Interviewer: The target is a cyclic nucleotide-binding domain-containing protein from Synechococcus sp. RSCCF101, with this sequence: MLNRAAGERVAFPTGTPIFRQGADVRSIYAICRGVVDVEERDQQRMRYGAGDLFSYQDILLPNAVHTNSAVAATPVELVRVERLNFLNLVHLHPTLVIQLLAQQHRRLREQRANGSCWF

The starting minibinder is: SSEFEKYVILLVLAIYILIAIMDGKNSPELKRAFKESMDEFYEQTKDDPELQKKVFKKAKKIAKEYKKILKKL

Computed backbone of the complex, before any changes:
């Protein structure tokens, strides 16, 4: 769904901040290649790979500024989609929402598991 | 806090699917995704009706703004 026609293609070398906590929320990102680490609340790190979307949480709430930071864990190629374009895309292509639901369910399960799985 | 926002996002996504279904994009996959998300939300919040109410209120407000944005597009 999120391809070059849907947004801007951008690339970052390993270790590059994609966005920092406190920066203005403008876009959602889809990963074409590579791995992105996002430091979520409670200092937990979430790892996203090819096919995943990230930053959707700050877009949907919405938040004015990022509540976490995202860093390239490998060289990455991303598609960057501005907020209004993203909202239009989810309306036109609701299977994108199913993917986001799956990602959100993983977040909720991991939140619960962190209280019990640190052995 | 963090848990509140995660449930708000879950419910917002479920409502976005519902809006798509009501707009005629009615598929078994979308219906299943909506039902599963709502079932998960209710199961996880059944013991905290105050949280449930707050999440619904916030998610409905966000969904109303989304529908306004769609009218302009």
């Amino acid at each position: 769904m999120l391809n070059r026609a849907a947004g801007e293609r951008v690339a970052f070398p390993t270790g590059t901040p994609i966005f920092r906590q406190g920066a203005d929320v403008r876009s959602i990102y889809a990963i074409c290649r590579g791995v992105v680490d996002v430091e979520e609340r409670d200092q937990q790190r979430m790892r996203y790979g090819a096919g995943d979307l990230f930053s959707y949480q700050d877009i949907l709430l919405p938040n004015a500024v990022h509540t976490n930071s995202a860093v390239a864990a490998t060289p990455v190629e991303l598609v960057r989609v501005e907020r209004l374009n993203f909202l239009n895309l989810v309306h036109l292509h609701p299977t994108l929402v199913i993917q986001l639901l799956a990602q959100q369910h993983r977040r909720l399960r991991e939140q619960r598991a962190n209280g019990s799985c640190w052995f | 806090s963090s848990e509140f926002e995660k449930y708000v996002i879950l419910l917002v996504l479920a409502i976005y699917i519902l809006i798509a279904i009501m707009d005629g994009k009615n598929s078994p996959e979308l219906k299943r995704a909506f039902k599963e998300s709502m079932d998960e939300f209710y199961e996880q919040t059944k013991d905290d009706p105050e949280l449930q109410k707050k999440v619904f209120k916030k998610a409905k407000k966000i969904a109303k703004e989304y529908k306004k944005i769609l009218k302009k597009l």

Designer: Every structure and every effect on binding described here is a computed prediction, not a measurement.

Interviewer: The first design is I17L/I62K. Binder I17, in helix 1, rests against target V97 and L101, and I62, in helix 3, against target L61. How does it fare?

Designer: The calculation disfavors it, so the starting sequence remains the current lead. L17 keeps the same partners, but K62 gives up L61 and lies near target R83. Trading a hydrophobic contact for neighboring positive charges is the likelier cost, though neither replacement is tested alone.

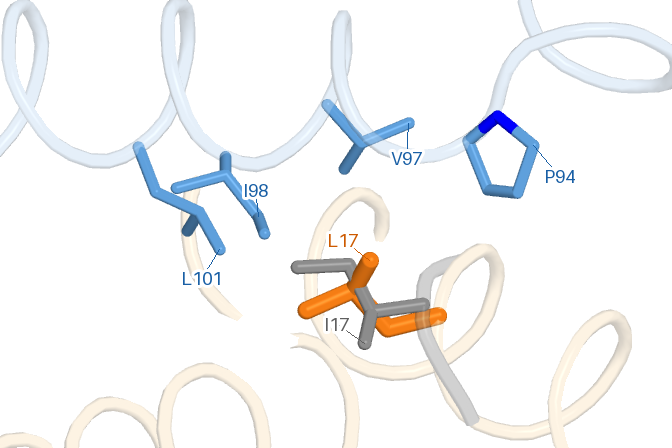
I17L near target V97 and L101, with the old side chain gray, the new one orange and target residues blue. Each close-up shows one of several predicted models, with close polar atoms joined by dashes; the text goes by what most predictions agree on, which may be fewer bonds.

Interviewer: What about L13G/L73V? Binder L13 sits among target L60, V97, L100 and L101, while the terminal L73 touches target N88.

Designer: The pair is predicted to be strongly deleterious. No reliable bound arrangement emerges. Glycine removes the side chain from a hydrophobic patch and tends to destabilize helices, either of which could contribute.

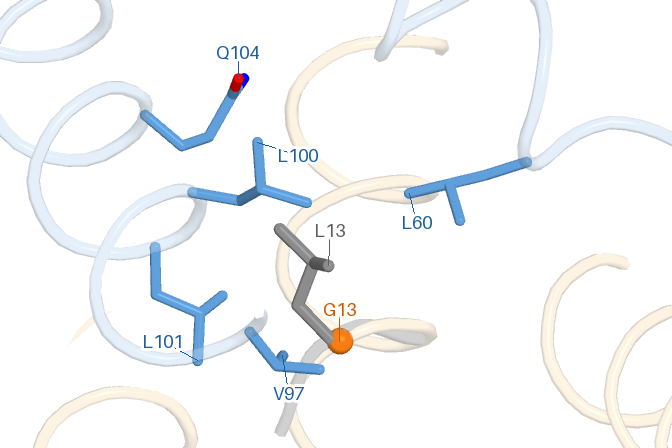
L13G with target L60, V97, L100 and L101.

Interviewer: A14V/A20V enlarges two alanines in helix 1. A14 only grazes target L101, and A20 lies against target P94.

Designer: That is heavily disfavored by the calculation. Again the binder cannot be placed with confidence. Valine is bulkier and less suited to a helix than alanine, so crowding or a less stable fold is plausible.

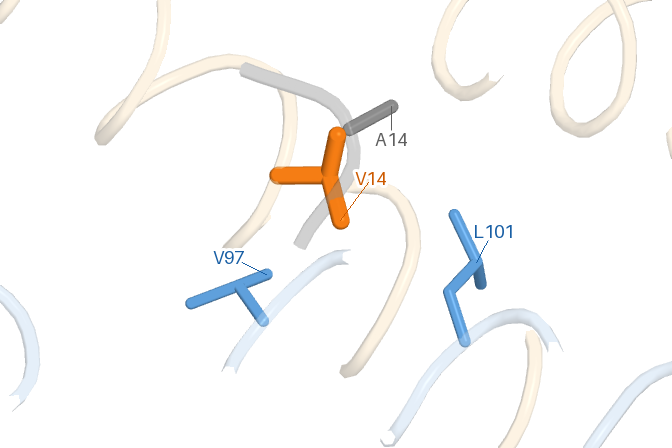
A14V beside target V97 and L101.

Interviewer: L13M/L73T returns to the leucine in the target's L60, V97, L100 and L101 patch, and the one beside target N88. What happens?

Designer: The predicted effect is strongly deleterious. M13 keeps those partners and reaches target Y56, but T73 hardly meets N88, and binder Y16 and Y66 lose target V97 and V90, respectively. Methionine may fit the patch differently enough to unsettle its neighbors.

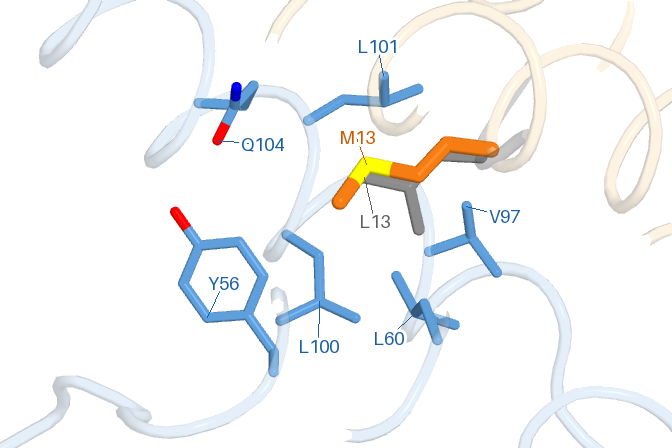
L13M among target Y56, L60, V97, L100 and L101.

Interviewer: Next is S2R/I9Y/A33V. Binder S2 brushes target D42, I9 nestles among target Y56, Q57, L61 and Q104, and A33, in helix 2, meets target I98.

Designer: The calculation disfavors it by a wide margin. R2 makes only glancing contacts and V33 retains I98, but Y9 holds just Q57. The aromatic ring is probably too large for the space isoleucine occupies.

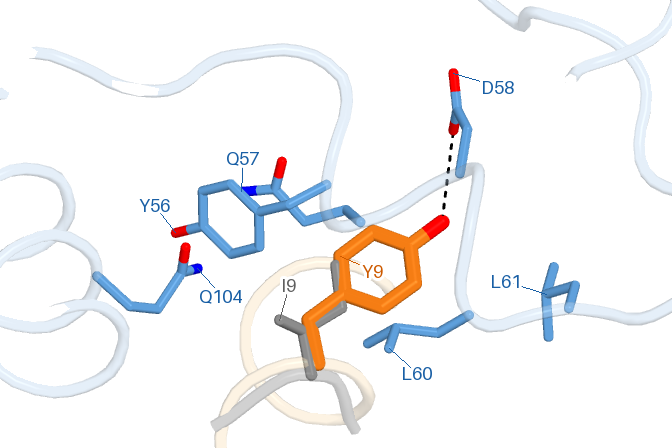
I9Y with target Y56, Q57, L61 and Q104.

Interviewer: And S2W/E29F/L70F? Besides S2 at the edge of target D42, it changes E29, against target I98, and L70, against target H91.

Designer: These are predicted to be very deleterious together. W2 reaches target R41 and F70 adds target L87, yet F29 scarcely touches I98. Binder A33 also loses I98, and Y16 loses target L60. The added rings may disturb existing packing more than they extend it.

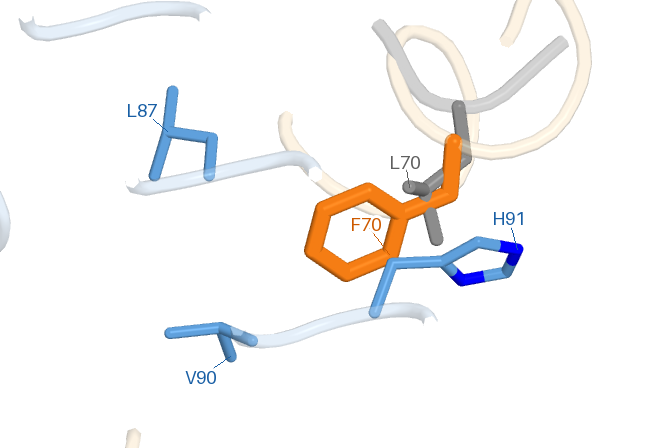
L70F near target L87, V90 and H91.

Interviewer: In A20F/E65K, the binder's alanine contacts target P94, while its glutamate has no consistent partner on the target. What is the prediction?

Designer: A strongly deleterious effect. The binder sits differently, and neither new residue keeps a steady target contact. Together with the valine design, this suggests little room at position 20, though both designs carry another replacement.

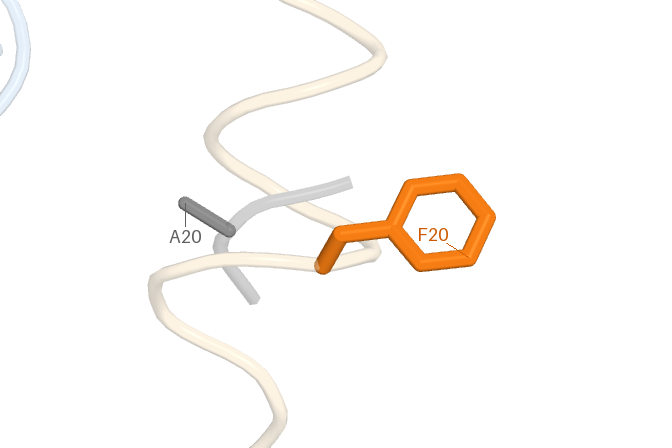
A20F, with the old binder overlaid on the new pose and no target residue near enough to draw.

Interviewer: Consider S2Y/K6T/S37M. S2 skims target D42. K6 lies along target L108 and hydrogen-bonds to Q111 and, through backbone, Q104. S37 touches target L101 and hydrogen-bonds to H105.

Designer: It is sharply disfavored by the calculation. Y2 just grazes target E40, T6 has no lasting contact, and M37 keeps L101 without the hydrogen bond. Losing polar anchors along that target helix probably matters.

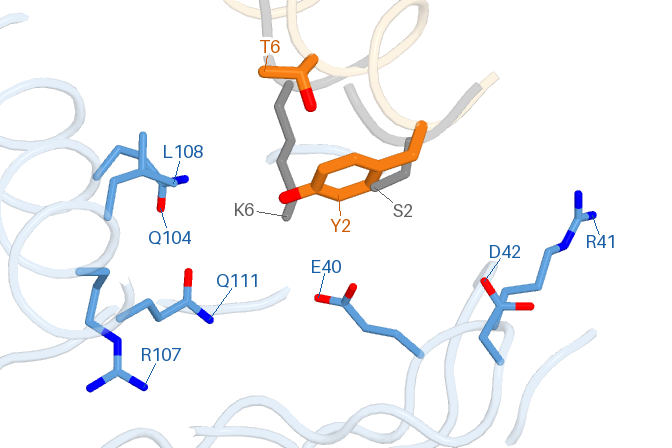
K6T and S2Y with target E40, D42, Q104, L108 and Q111.

Interviewer: How about E3D/E40N/Y66F? Binder E3 barely reaches target Q111. Binder E40 touches target H105 and forms a salt bridge with R112. Y66 contacts target L87 and V90 and hydrogen-bonds to the H91 backbone.

Designer: This too is predicted to be highly deleterious. D3 picks up a salt bridge to R112, while N40 retains only H105. F66 touches L87 and H91 but loses V90 and, lacking a hydroxyl, the hydrogen bond. The new salt bridge apparently cannot offset the losses.

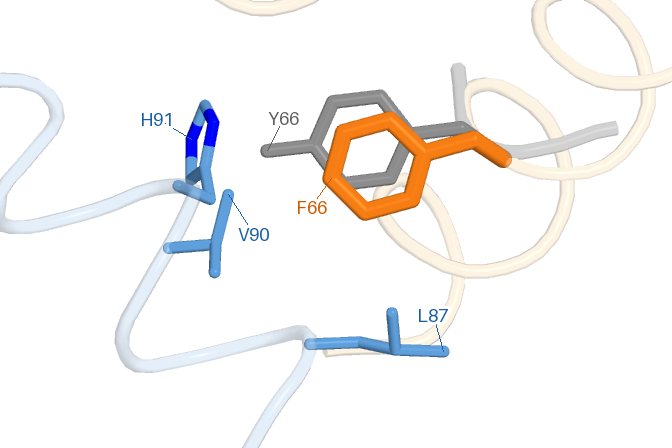
Y66F beside target L87, V90 and H91.

Interviewer: S2K/Y66L changes the serine near target D42 and that same tyrosine at target L87, V90 and H91. Where does it land?

Designer: The calculation strongly disfavors it. K2 only brushes target R41. L66 contacts target L60 and L87, abandoning V90 and H91, and binder Y16 loses L60. Tyrosine's particular shape may help both residues settle.

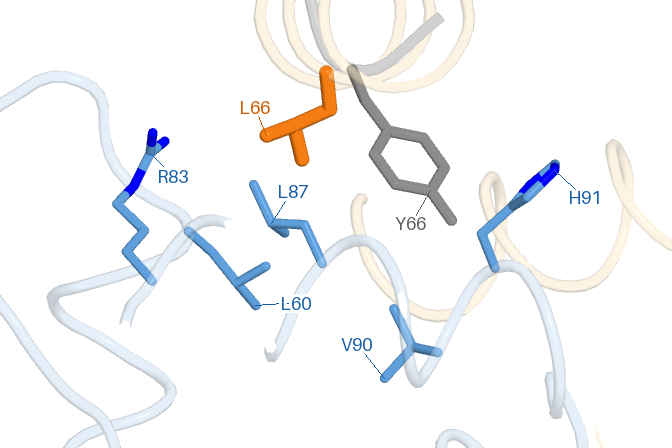
L66 replacing tyrosine, Y66L, with target L60, L87, V90 and H91.

Interviewer: Now I17L/Q44N. Binder I17 contacts target V97 and L101, and Q44, in helix 2, lies against target R112 and hydrogen-bonds to it.

Designer: This pair is predicted to be beneficial and becomes the current lead. L17 keeps both partners, N44 barely meets R112, and binder K6 gains packing against target Q111. The contacts do not really explain the gain. Leucine's preference for helices might help, but I17L also appears in the disfavored first design, so it cannot be credited alone.

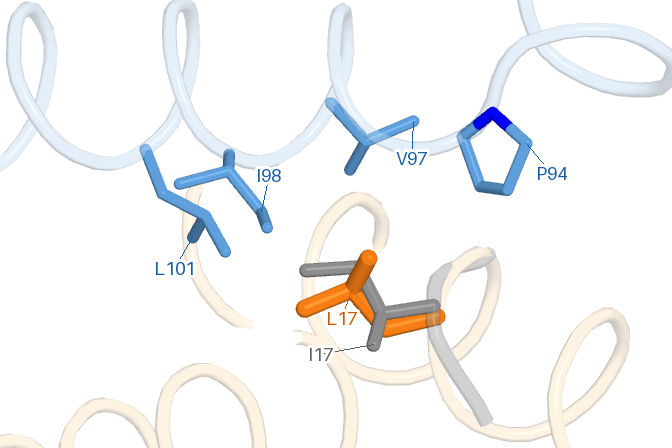
I17L with target P94, V97, I98 and L101.

Interviewer: On that background comes I9K/K58Y. I9 fills the site at target Y56, Q57, L61 and Q104, and K58, in helix 3, grazes L61.

Designer: The calculation comes out heavily against it. Y58 gains packing on target L61 and P62, but K9 retains only Q57. A long, charged side chain seems poorly matched to this partly hydrophobic site.

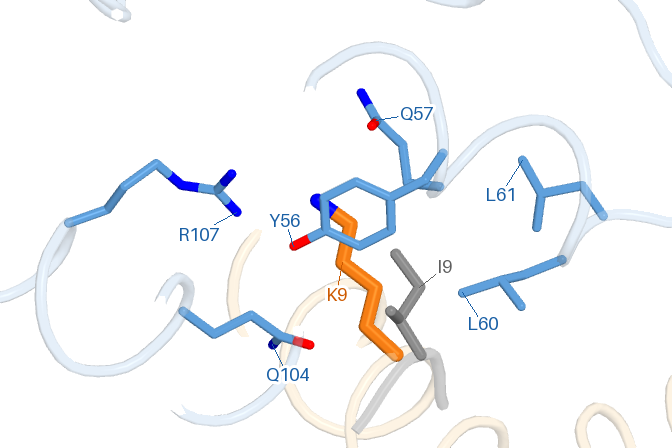
I9K near target Y56, Q57, L61 and Q104.

Interviewer: What of I9T/S37T/I62H? It changes the same isoleucine, the serine touching target L101 and bonded to H105, and the isoleucine against target L61.

Designer: It is predicted to be strongly deleterious. H62 spreads across target L60, L61 and P62, but T37 loses the H105 bond and T9 keeps only Q57. Threonine is branched like isoleucine, so its polar hydroxyl or smaller size may be the difficulty at position 9.

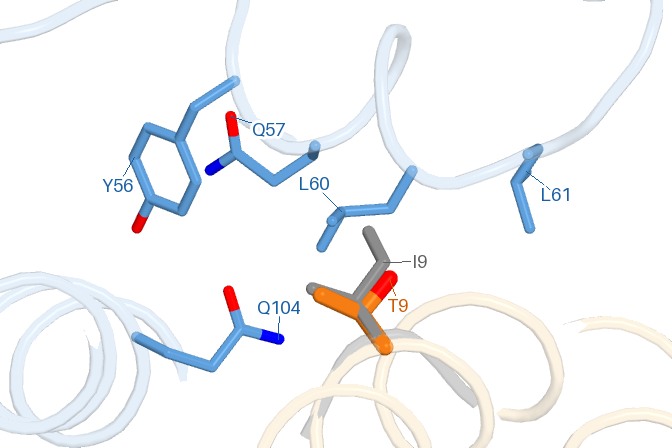
I9T with target Y56, Q57, L61 and Q104.

Interviewer: Take E40K/Y66W. In the current lead, binder E40 touches and hydrogen-bonds to target H105, and Y66 rests on target L87 and V90.

Designer: That design is disfavored by the calculation. K40 loses the hydrogen bond and approaches the like-charged target R109. W66 contacts target L60, R83 and L87 and bonds to the L60 backbone, while binder Y16 loses L60 and I62 loses target L61. Both repulsion and displaced packing are plausible costs.

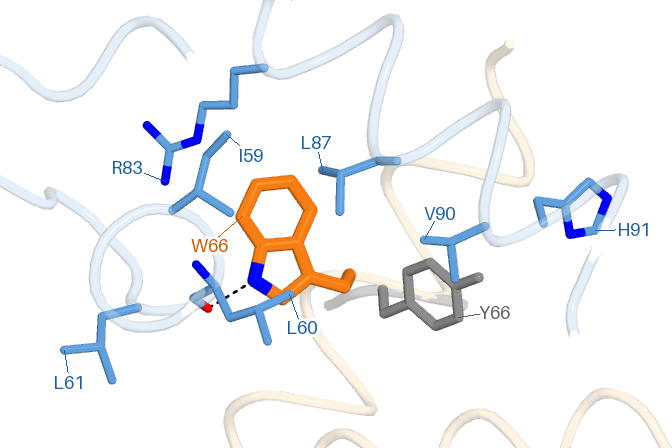
Y66W among target L60, R83, L87 and V90.

Interviewer: And E3R/I9E? Binder E3 now forms a salt bridge with target R112, and I9 still sits at target Y56, Q57, L61 and Q104.

Designer: A large deleterious effect is predicted. R3 finds no stable partner. E9 touches and hydrogen-bonds to Y56 but loses the rest of the site. Negative charge appears no more suitable there than positive charge.

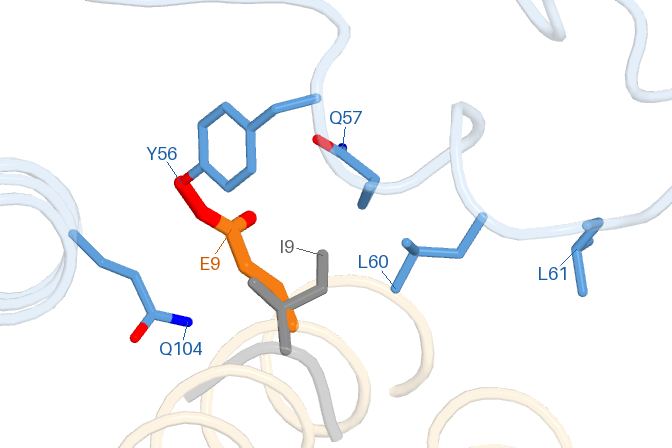
I9E beside target Y56, Q57, L61 and Q104.

Interviewer: S1G/L13F alters the binder's first residue, which skims target E40 and Q111, and the leucine among target L60, V97, L100 and L101. How does it compare?

Designer: It is strongly disfavored by the calculation. G1 has no steady contact. F13 keeps the patch and adds target Y56, but binder E5 loses target L61 and K6 its backbone bond to Q104. As with methionine, reaching farther may shift helix 1.

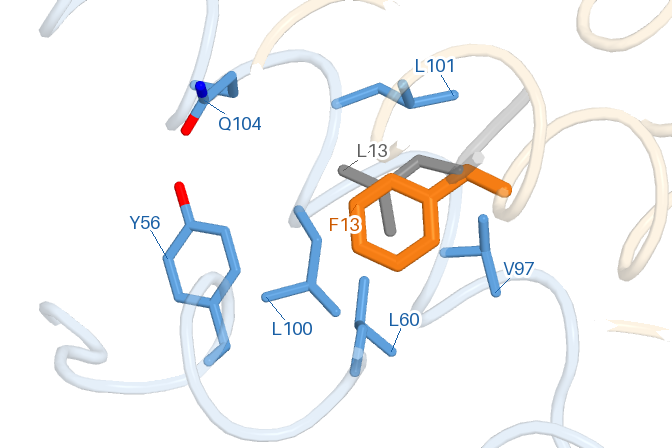
L13F with target Y56, L60, V97, L100 and L101.

Interviewer: Then there is E3L/K6D/I9V. E3 pairs with target R112. K6 contacts target Q104, L108 and Q111 and lies near the positive R107. I9 occupies its site at target Y56, Q57, L61 and Q104.

Designer: The calculation favors this design, which becomes the current lead. L3 only grazes L108 and Q111. D6 forms a salt bridge with R107 while keeping the hydrogen bonds to Q104 and Q111, and V9 preserves all of isoleucine's partners. Binder S1 also gains a hydrogen bond to R107. Turning repulsion into attraction is an appealing explanation, although no replacement is isolated.

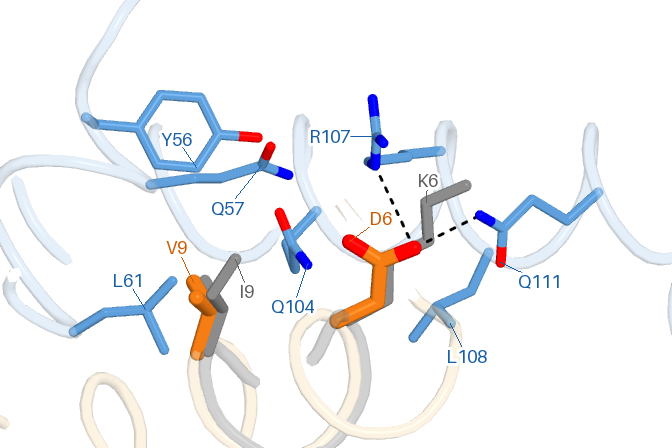
K6D and I9V with target Y56, Q57, L61, Q104, R107 and Q111.

Interviewer: From there, what does A33R/E40K do? Binder A33 lies against target I98, and binder E40 hydrogen-bonds to target H105.

Designer: It is predicted to be severely deleterious. No trustworthy complex emerges. Arginine may be too large and polar beside I98, and lysine could again face target R109, but without a dependable structure both ideas are tentative.

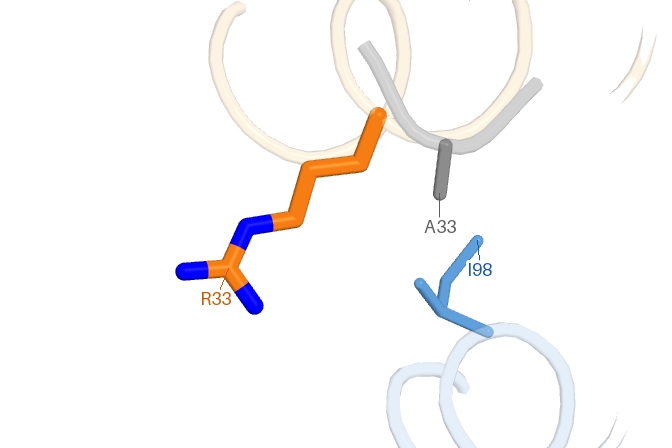
A33R next to target I98.

Interviewer: What about L3K/K25R/I62F? L3 brushes target L108 and Q111. K25, in a loop, touches target P94 and bonds to the H91 backbone. I62 meets target L61.

Designer: The calculation disfavors the combination. K3 has no persistent contact, R25 adds packing and a backbone hydrogen bond at target L92, and F62 adds target P62. However, binder L10 loses target L101 and H105. Gains at the edge may not compensate for looser central packing.

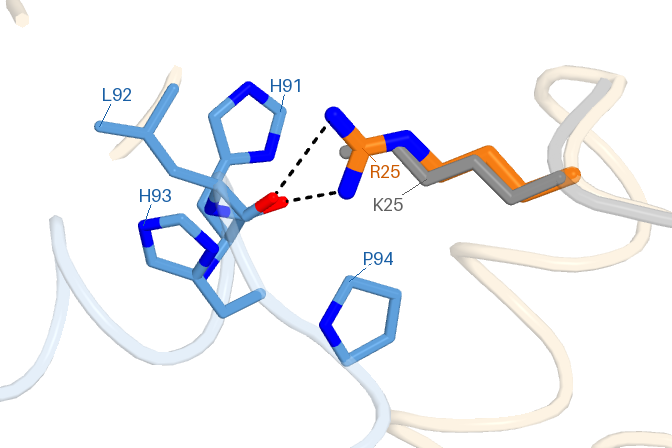
K25R with target H91, L92 and P94.

Interviewer: Which design is best overall?

Designer: The one carrying E3L/K6D/I9V/I17L/Q44N. The calculation strongly favors it over the start, and its interface is predicted with confidence. Its sequence is: SSLFEDYVVLLVLAIYLLIAIMDGKNSPELKRAFKESMDEFYENTKDDPELQKKVFKKAKKIAKEYKKILKKL

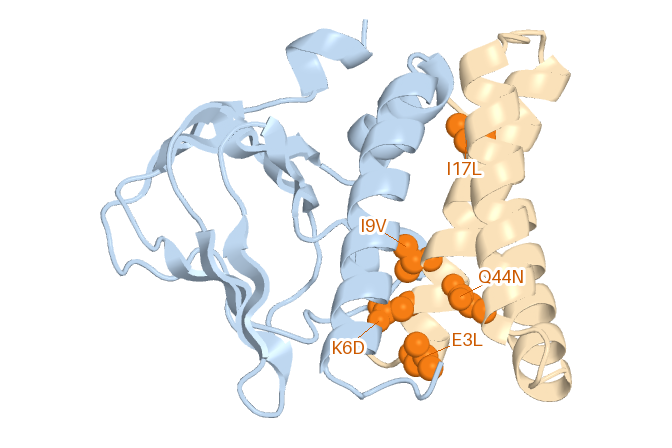
The final complex, with the target pale blue, the binder pale orange and side chains that differ from the start as orange spheres.

Interviewer: So what does this target want from a binder?

Designer: The predictions favor a hydrophobic face on helix 1 with closely matched sizes. That means valine or isoleucine at binder position 9, leucine at 10 against target L101, Q104, H105 and L108, and leucine at 13 in the L60, V97, L100 and L101 patch. Binder Y16 and L17 continue that surface, and small alanines at 20 and 33 suit target P94 and I98. On helix 3, they favor keeping I62 against target L61 and Y66 against target L87.

Around this core, they favor aspartate at binder position 6, facing target R107, and hydrogen bonds from binder S37 and E40 to target H105. They disfavor designs with polar or aromatic residues at 9, glycine, methionine or phenylalanine at 13, added bulk at 20 or 33, or lysine at 40 or 62 near the target's arginines. Since the replacements all come in combinations, these preferences are inferences, but extra contacts from a larger side chain repeatedly fail to bring a predicted benefit.